User: What surface does this antibody Fv cover on its target, the condensin complex subunit 1 C-terminal domain-containing protein from Streblomastix strix?

Target sequence: MLECDGINKIFALFQQTEDEYKKNQAAVCIGRLFKSREIENRQMRSEIIAHLKTMINDPDEWNKNQSRFSLKFLAQNAVNRAEIEADGFVIPEQNAD

Starting heavy and light chains: VH: DVQLQESGPGLVKPSQSLSLTCSVTGYSKNSENPVNWIRQFPGNKLEWMGYIYYKEITDYNPSLKNRVSITRDTSKNQFFLKLNSVTAEDTARYYCTRSEDNGMYWGQGTLVTVSA VL: DIVMTQSQKFMSTSVGDRVSITCKASQNVYNFLAWYQQKPGQSPKLLIYSTSNRATGVPDRFTGSGSGTDFTLTINNMKSEDLADYFCQQTLGMPRTFGAGTKLELK

The predicted pose of the binder on its target:
Amino acid sequence: MLECDGINKIFALFQQTEDEYKKNQAAVCIGRLFKSREIENRQMRSEIIAHLKTMINDPDEWNKNQSRFSLKFLAQNAVNRAEIEADGFVIPEQNAD
Amino acid sequence: DVQLQESGPGLVKPSQSLSLTCSVTGYSKNSENPVNWIRQFPGNKLEWMGYIYYKEITDYNPSLKNRVSITRDTSKNQFFLKLNSVTAEDTARYYCTRSEDNGMYWGQGTLVTVSA
Amino acid sequence: DIVMTQSQKFMSTSVGDRVSITCKASQNVYNFLAWYQQKPGQSPKLLIYSTSNRATGVPDRFTGSGSGTDFTLTINNMKSEDLADYFCQQTLGMPRTFGAGTKLELK
Repeated sequence: MLECDGINKIFALFQQTEDEYKKNQAAVCIGRLFKSREIENRQMRSEIIAHLKTMINDPDEWNKNQSRFSLKFLAQNAVNRAEIEADGFVIPEQNAD
Repeated sequence: DVQLQESGPGLVKPSQSLSLTCSVTGYSKNSENPVNWIRQFPGNKLEWMGYIYYKEITDYNPSLKNRVSITRDTSKNQFFLKLNSVTAEDTARYYCTRSEDNGMYWGQGTLVTVSA
Repeated sequence: DIVMTQSQKFMSTSVGDRVSITCKASQNVYNFLAWYQQKPGQSPKLLIYSTSNRATGVPDRFTGSGSGTDFTLTINNMKSEDLADYFCQQTLGMPRTFGAGTKLELK
């Protein structure tokens, strides 16, 4: 229905869009869709996690909150968590200053 | 204080496999941080080869896929690198590292020469 | 892969000088950048993480700055023990990638 083809389309939008708002929304959406589930596509996993990490320090409160939640959702899966923590990164328990 | 030490054969013939061991001393049990293998070529270029994480989850540099594997001993103080089908271009100093604080802490490295 | 470029392979300097080593990323890496020092015969040692944070035990004369694609490691009041190779590394994307290094030499 909305998921299998939708995921590939959302990731394509994430990669191709020049609109930061749409890029942020696509990353958060993928993070939520992969709650407790491995992102098996290596490029998708790397790019989405990297982008979510950049959003944690964004001055926009929506970006801070949604990126933190998306990273926490992804981290429920061990493969996603391994990449999130690859350099000893720690997901904030709440928004940082 | 955690120390990492690499060991293994210093000379390997082309087409054979390179096998190295990383021994960790002073290791803390609360660490789930990855252990990486990184090599440094003649001329100083550094290449991240991959890591192993808690529950034997691994990720490898795509440039080395199908040739590299990283494992660990169930006794939990040793990590292993295997690189298959080596050539002279695999001659390098091989390091194991521990990921921490958005960076890496390195062992002393061991030189591996691939020569006929 | 994110390509990290250190355009100067060698830099001549003197004790007491202020030295700036640059690193350029092929794409925005935000603040996800580390600096390593490698003295002759030794392994790399973490100096700076997340662009500007000094690792434990690193003297105040080492500072990191920059963001996005352009980064600088600055050594104020250069000392003889600072003669080494210096490498940048991006910590944003996979695979992790390093600059080719900059070697500090005495004039």

Reply: It covers two helical stretches of the target, around Arg42 to Thr54 and Ala78 to Glu85, and the loop beginning at Ala86. Small alanines lie there among charged side chains. The heavy chain mainly faces the later stretch, the light chain the earlier one, and both reach the loop. Numbering is sequential along each chain, not by an antibody scheme. Every structure and outcome here is computed, with no measurement behind it.

User: What happens in a round combining heavy-chain tyrosine 53 to phenylalanine, aspartate 59 to threonine and glycine 103 to serine?

Reply: Predicted affinity falls, so the starting design remains the parent sequence, the best so far. Heavy-chain Tyr53 hydrogen-bonds to the target's Arg81 and Glu85, Asp59 forms a salt bridge with target Arg42, and Gly103 grazes target Asp87. The variant cannot be placed reliably, but removing a hydroxyl and a charge plausibly costs those polar links.

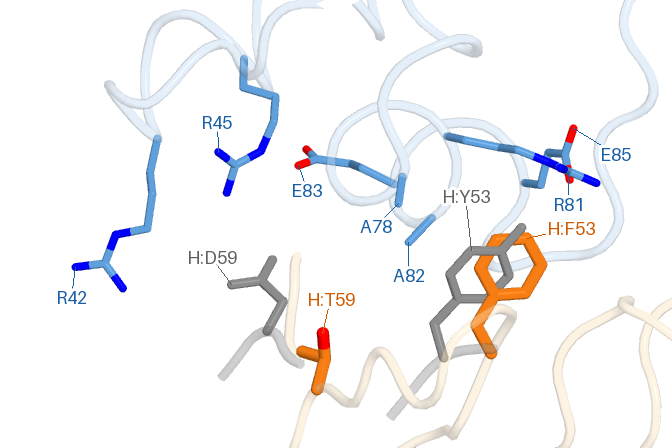
Heavy-chain tyrosine 53 to phenylalanine and aspartate 59 to threonine near target Arg42, Arg81 and Glu85, with old side chains gray, new ones orange and target residues blue. Dashes in these pictures mark polar contacts in a single prediction; a bond that most other predictions lack is treated as absent in the text.

User: And heavy-chain glutamate 32 to leucine and glutamate 100 to tyrosine, with light-chain tyrosine 30 to glycine?

Reply: The calculation strongly disfavors them. In the parent sequence, heavy-chain Glu32 brushes target Arg81, Glu100 skims target Asp87 and Gly88, and light-chain Tyr30 rests on target Thr54. Losing an acid near an arginine may hurt, but the variant's placement is uncertain and no single mutation can be blamed.

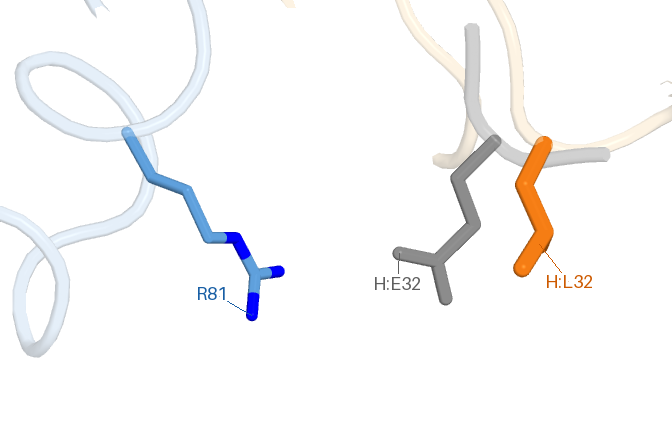
Heavy-chain glutamate 32 to leucine beside target Arg81, with the variant overlaid on the parent sequence's pose.

User: What about heavy-chain aspartate 101 to tyrosine alone?

Reply: Predicted affinity falls. This CDR-H3 aspartate only skirts the target's Asp87 and Gly88, and the tyrosine finds no lasting partner. Such marginal contacts do not explain the drop.

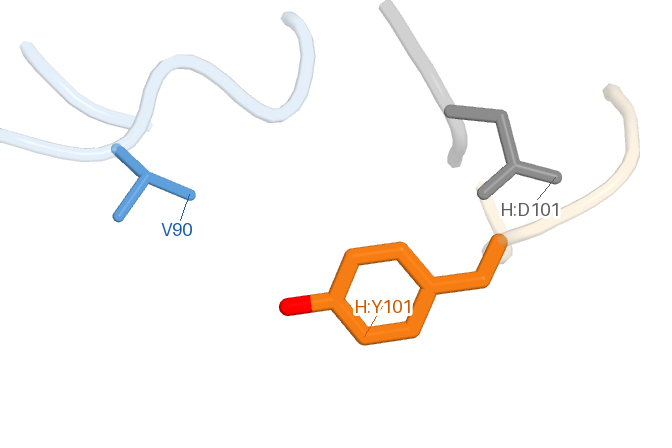
Heavy-chain aspartate 101 to tyrosine near target Val90, with the earlier binder overlaid on the new pose.

User: How does light-chain phenylalanine 32 to lysine fare?

Reply: Predicted affinity falls steeply, and the parent sequence stays. The CDR-L1 ring lies against the target's Lys53 and Thr54, whereas the lysine variant has no dependable binding geometry. It probably gives up a flat nonpolar surface while putting one positive charge beside another.

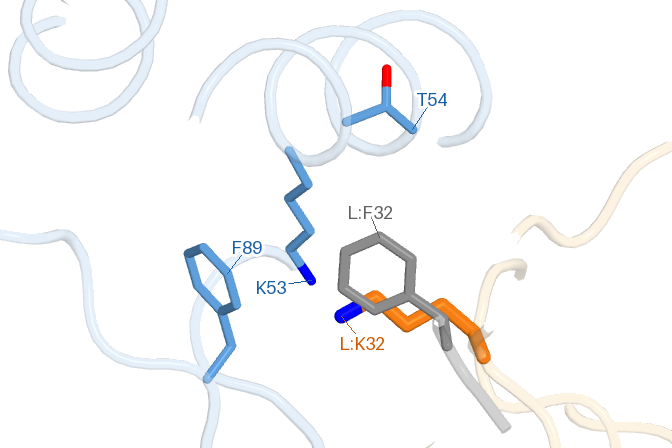
Light-chain phenylalanine 32 to lysine beside target Lys53, Thr54 and Phe89.

User: What does heavy-chain proline 34 to histidine do?

Reply: The calculation favors it, and it enters the parent sequence. The CDR-H1 proline touches only target Ala86. Histidine lies against the target's Ala82, Glu85 and Ala86 and hydrogen-bonds to the Ala82 backbone. Small alanines leave room for a ring to approach the main chain, and this fit seems to outweigh a lost backbone hydrogen bond between heavy-chain Asn102 and target Asp87.

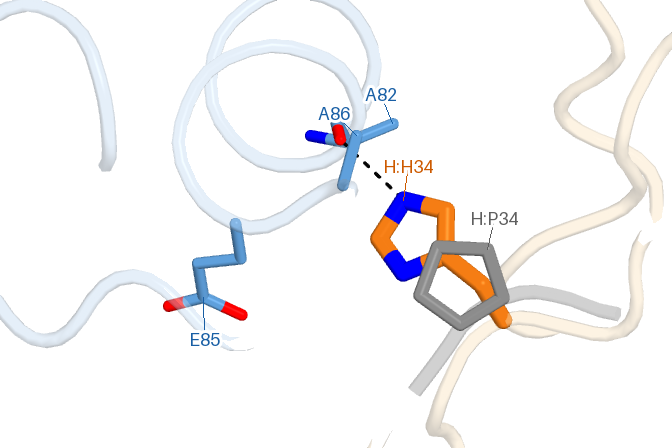
Heavy-chain proline 34 to histidine beside target Ala82, Glu85 and Ala86.

User: Suppose a round combines heavy-chain histidine 34 to methionine and tyrosine 60 to serine with light-chain arginine 96 to tyrosine?

Reply: Predicted affinity falls sharply. Methionine still touches target Ala82 and Ala86 but lacks the hydrogen bond. Heavy-chain position 60 loses its backbone bond to target Arg42, and light-chain Tyr96 trades the salt bridge with target Asp87 for contact with Ala86. Heavy-chain Tyr51 also loses its bond to the target's Glu83 backbone. These polar losses probably add up, though their shares are unknown.

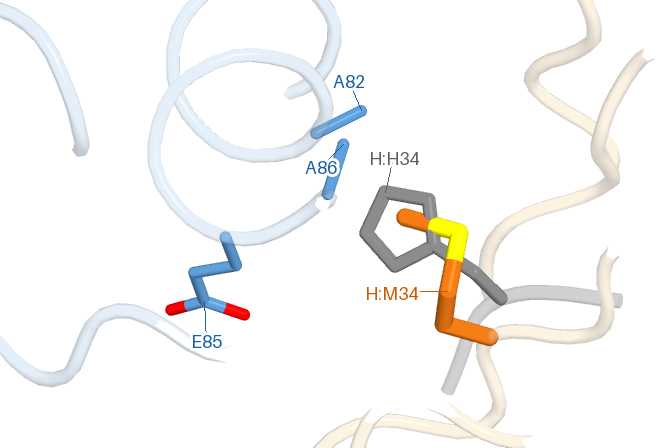
Heavy-chain histidine 34 to methionine beside target Ala82, Glu85 and Ala86.

User: And heavy-chain aspartate 59 to asparagine, tyrosine 60 to methionine and asparagine 102 to glycine?

Reply: Predicted affinity holds about level, and the parent sequence is retained. Heavy-chain Asn59 replaces the salt bridge to target Arg42 with a hydrogen bond, perhaps compensating by removing a negative charge near target Glu83. Heavy-chain Met60 keeps the backbone bond to Arg42, while the backbone bond from position 102 shifts from target Gly88 to Asp87.

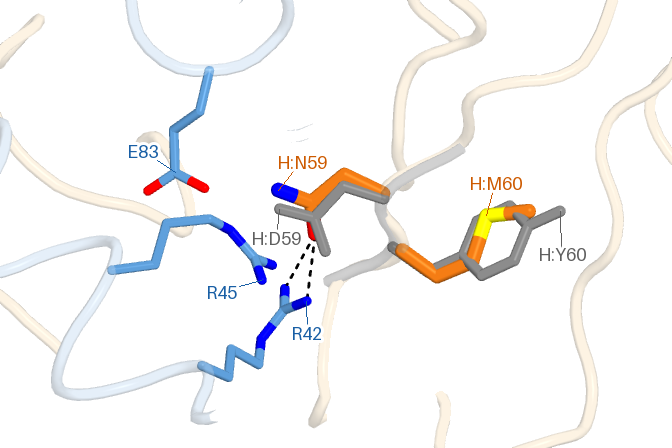
Heavy-chain aspartate 59 to asparagine and tyrosine 60 to methionine near target Arg42, Arg45 and Glu83.

User: What about heavy-chain serine 99 to valine?

Reply: Predicted affinity rises, and the valine is carried forward. The CDR-H3 serine rests against target Asp87, while valine makes only glancing contact with the target's Ala86, Asp87 and Gly88. The contacts do not explain the gain, although a branched side chain might steady the antibody loop.

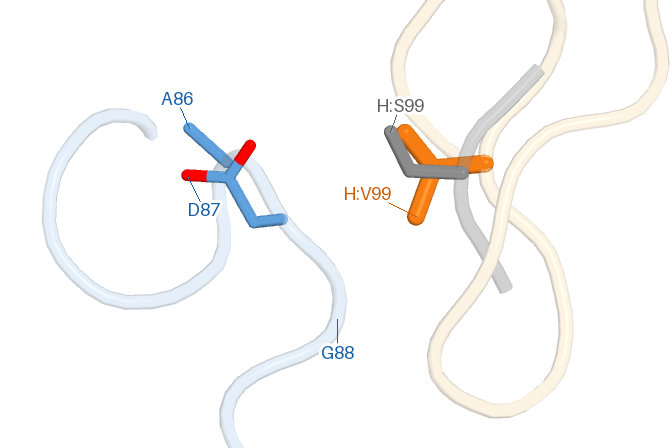
Heavy-chain serine 99 to valine near target Ala86, Asp87 and Gly88.

User: How about heavy-chain histidine 34 to aspartate and isoleucine 57 to proline, with light-chain leucine 92 to phenylalanine?

Reply: This set is heavily disfavored by the calculation, which yields no trustworthy arrangement. Three contact points change together: heavy-chain His34 at target Ala82, heavy-chain Ile57 at target Ala78 and Val79, and light-chain Leu92 at target Ala50. Aspartate might repel target Glu85, proline might distort CDR-H2, or phenylalanine might crowd the helix.

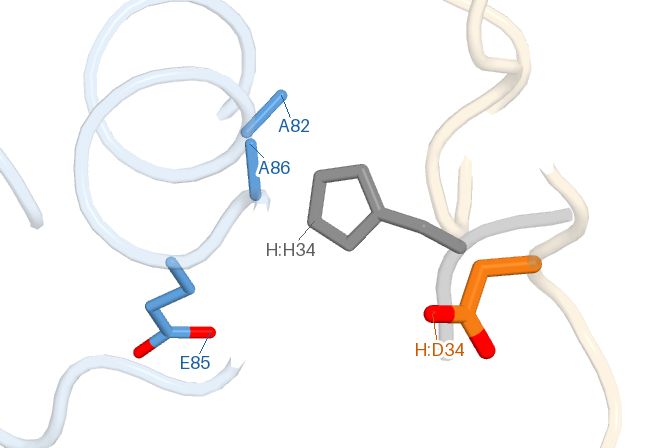
Heavy-chain histidine 34 to aspartate near target Ala82, Glu85 and Ala86, with the variant overlaid on the parent sequence's pose.

User: And light-chain methionine 94 to arginine?

Reply: Predicted affinity falls. The CDR-L3 methionine lies against target Glu83, but arginine settles beside target Arg42, a like charge. Heavy-chain Tyr60 and Pro62 lose their contacts with Arg42, and heavy-chain Tyr51 loses its bond to the Glu83 backbone. The added charge appears to unsettle this whole corner.

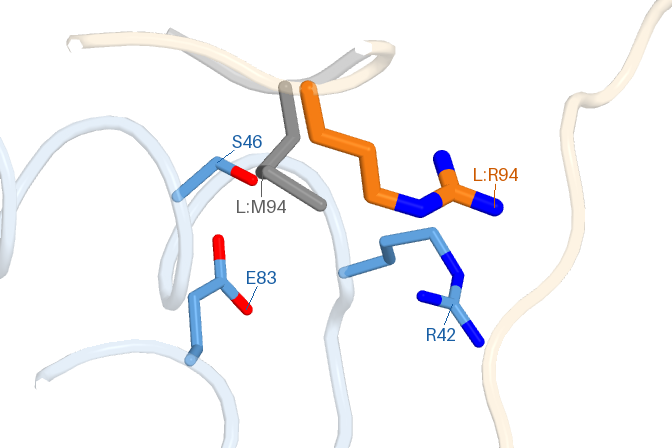
Light-chain methionine 94 to arginine among target Arg42, Ser46 and Glu83.

User: What comes of heavy-chain tyrosine 54 to aspartate, with light-chain tyrosine 30 to glycine and glycine 93 to arginine?

Reply: Predicted affinity rises, and all three join the parent sequence. Heavy-chain position 54 gives up faint contact with target Ala78 and Arg81, and light-chain position 30 leaves target Thr54. Light-chain Arg93 reaches target Ala50, where glycine only brushed Ser46, and light-chain Leu92 gains contact with target Lys53 and Thr54. Closer seating of CDR-L3 may explain the result, but no mutation earns the credit alone.

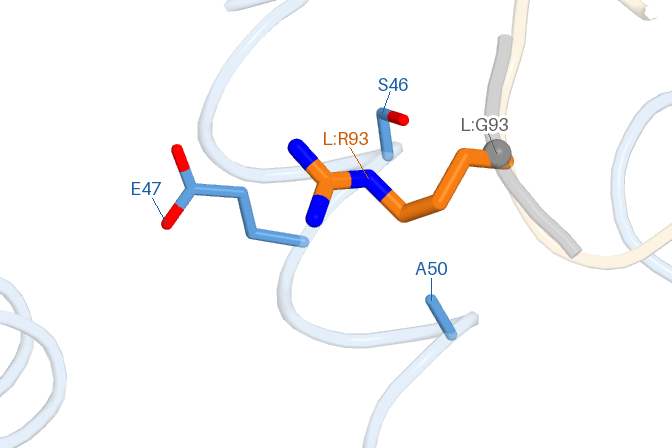
Light-chain glycine 93 to arginine beside target Ser46, Glu47 and Ala50.

User: What about heavy-chain asparagine 30 to aspartate and methionine 104 to alanine, plus light-chain methionine 94 to phenylalanine?

Reply: The calculation disfavors this round. Neither heavy-chain position holds the target before or after, and light-chain Phe94 keeps the contact with target Glu83. Light-chain Arg93 gains a hydrogen bond to target Ser46, and heavy-chain Tyr53 reaches target Ala86. However, heavy-chain His34 loses its hold on target Ala82 and Glu85, hydrogen bond included, which may be the greater cost.

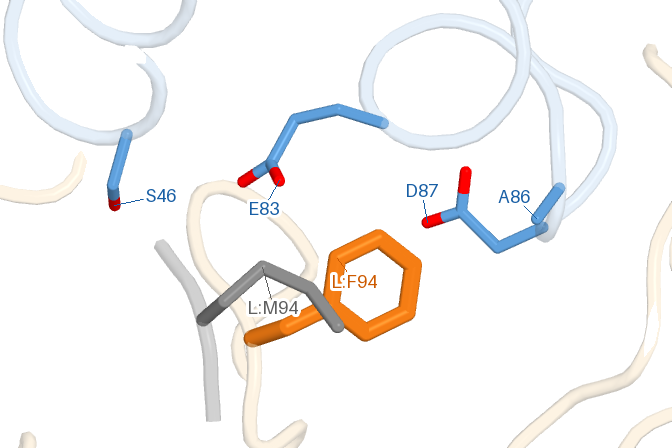
Light-chain methionine 94 to phenylalanine near target Ser46, Glu83, Ala86 and Asp87.

User: And heavy-chain glycine 103 to arginine?

Reply: Predicted affinity scarcely moves, so the mutation is not kept. Glycine just grazes target Asp87, and arginine forms no persistent contact despite its opposite charge. Heavy-chain Tyr51 slips off target Ala86 at no evident cost.

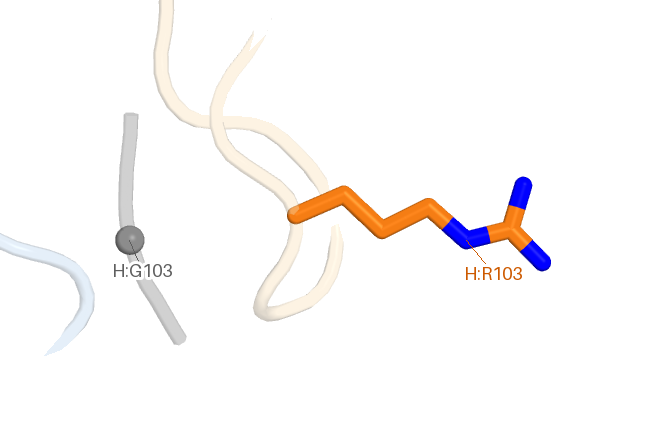
Heavy-chain glycine 103 to arginine, with the earlier binder overlaid on the new pose and no target residue close enough to draw.

User: How does heavy-chain histidine 34 to tyrosine compare?

Reply: Predicted affinity falls. Tyrosine preserves histidine's contacts with target Ala82, Glu85 and Ala86 and adds a hydrogen bond to the target's Arg81 backbone, while heavy-chain Tyr51 loses contact with Ala86. The larger ring may fit less comfortably, but the contacts offer no clear explanation.

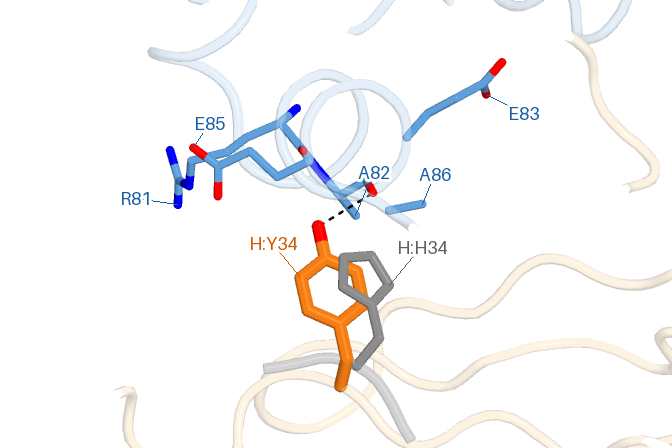
Heavy-chain histidine 34 to tyrosine beside target Arg81, Ala82, Glu85 and Ala86.

User: What does heavy-chain methionine 104 to alanine do by itself?

Reply: The calculation is essentially indifferent, and methionine stays. Neither side chain engages the target, though heavy-chain Tyr51 again leaves target Ala86. This suggests that the earlier decline involving this mutation owes more to heavy-chain Asp30, light-chain Phe94 or the combination.

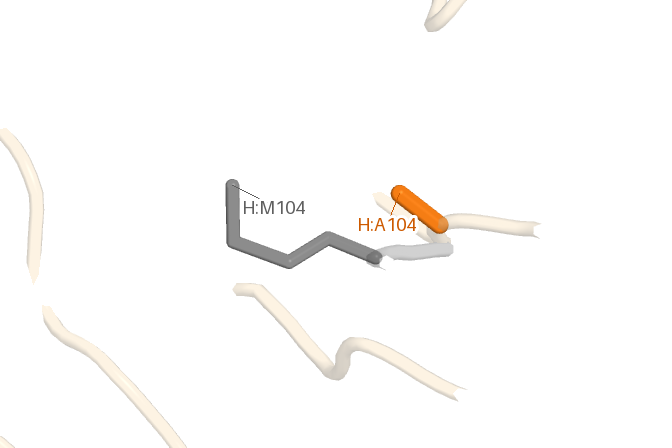
Heavy-chain methionine 104 to alanine, with no target residue close enough to draw.

User: And heavy-chain histidine 34 to arginine, with light-chain arginine 93 to leucine and methionine 94 to phenylalanine?

Reply: Together they are disfavored by the calculation. Heavy-chain Arg34 keeps the bond to the target's Ala82 backbone but lies against only Ala86. Light-chain Leu93 shifts from target Ala50 to Ser46 and Glu47, while Phe94 adds contact with target Ala86 and a backbone bond to Ser46. Light-chain Arg96 sits less closely against target Asp87. The new contacts apparently fail to offset the lost ones.

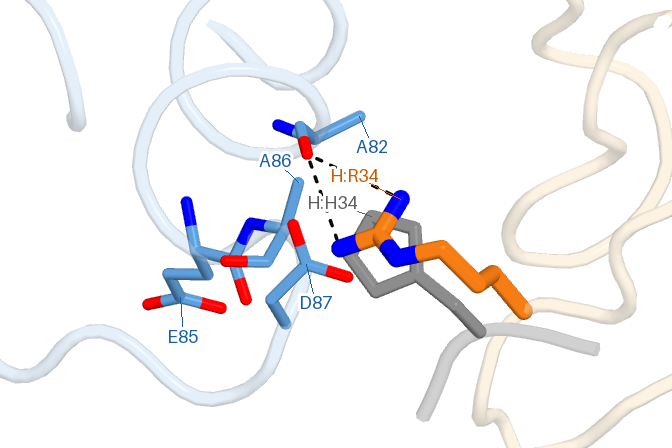
Heavy-chain histidine 34 to arginine near target Ala82, Glu85, Ala86 and Asp87.

User: What about heavy-chain isoleucine 57 to valine?

Reply: Predicted affinity is about unchanged, and isoleucine remains. Both branched side chains cover the target's Ala78 and Val79, so this nonpolar patch seems to tolerate one carbon fewer.

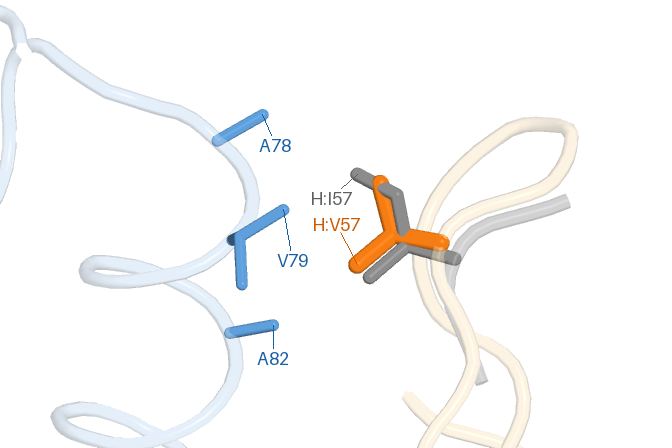
Heavy-chain isoleucine 57 to valine beside target Ala78, Val79 and Ala82.

User: And heavy-chain isoleucine 57 to phenylalanine, with light-chain phenylalanine 32 to isoleucine and leucine 92 to phenylalanine?

Reply: Predicted affinity falls a long way. In the parent sequence, heavy-chain Ile57 covers target Ala78 and Val79, light-chain Phe32 meets target Lys53 and Phe89, and light-chain Leu92 spans target Ala50, Lys53 and Thr54. The variant's position is unresolved, but since all three stay nonpolar, mismatched shape is a reasonable suspect.

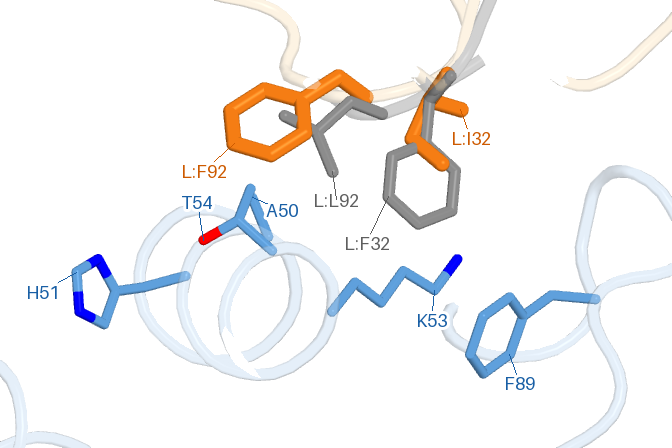
Light-chain leucine 92 to phenylalanine and phenylalanine 32 to isoleucine near target Ala50, Lys53, Thr54 and Phe89, with the variant overlaid on the parent sequence's pose.

User: Which design comes out best overall?

Reply: It carries heavy-chain proline 34 to histidine, tyrosine 54 to aspartate and serine 99 to valine, with light-chain tyrosine 30 to glycine and glycine 93 to arginine. The calculation strongly favors it over the start and models its interface with confidence.

Its sequences are: VH: DVQLQESGPGLVKPSQSLSLTCSVTGYSKNSENHVNWIRQFPGNKLEWMGYIYDKEITDYNPSLKNRVSITRDTSKNQFFLKLNSVTAEDTARYYCTRVEDNGMYWGQGTLVTVSA VL: DIVMTQSQKFMSTSVGDRVSITCKASQNVGNFLAWYQQKPGQSPKLLIYSTSNRATGVPDRFTGSGSGTDFTLTINNMKSEDLADYFCQQTLRMPRTFGAGTKLELK

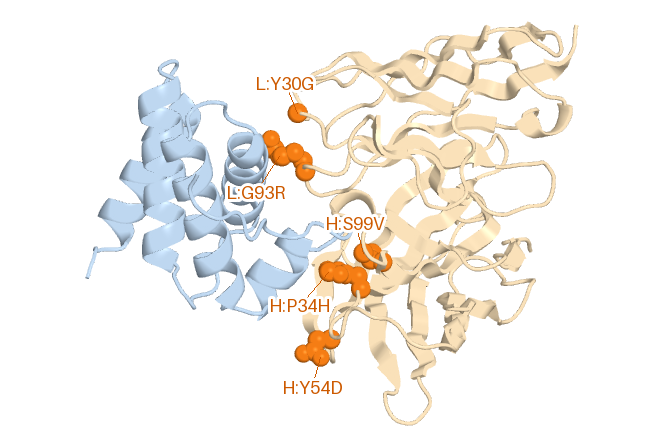
The whole final complex, with the target pale blue, the binder pale orange and side chains that differ from the start as orange spheres.

User: So what does this target want from a binder?

Reply: The predictions favor close-fitting side chains over its alanines, surrounded by polar partners. Heavy-chain position 34 does best with histidine, whose compact ring covers target Ala82, Glu85 and Ala86 while bonding to the backbone. Nearby, heavy-chain Tyr51 and Tyr53 offer hydroxyls to the target's Glu83 backbone and to Arg81 and Glu85, respectively.

In the final model, salt bridges join heavy-chain Glu32 to target Arg81, heavy-chain Asp59 to target Arg42, and light-chain Arg96 to target Asp87. Asparagine is tolerated at heavy-chain 59, at least in combination.

For nonpolar contact, the calculation favors isoleucine or valine at heavy-chain 57, valine at heavy-chain 99 beside target Asp87, and light-chain Phe32, Leu92 and Met94. Light-chain Arg93 adds contact with target Ala50, though its own contribution is untested.

The predictions argue against lysine at light-chain 32 and arginine at light-chain 94, both near positive target residues, and against tyrosine at heavy-chain 34 or 101. Combinations that strip several polar links or reshape several nonpolar contacts at once are also disfavored.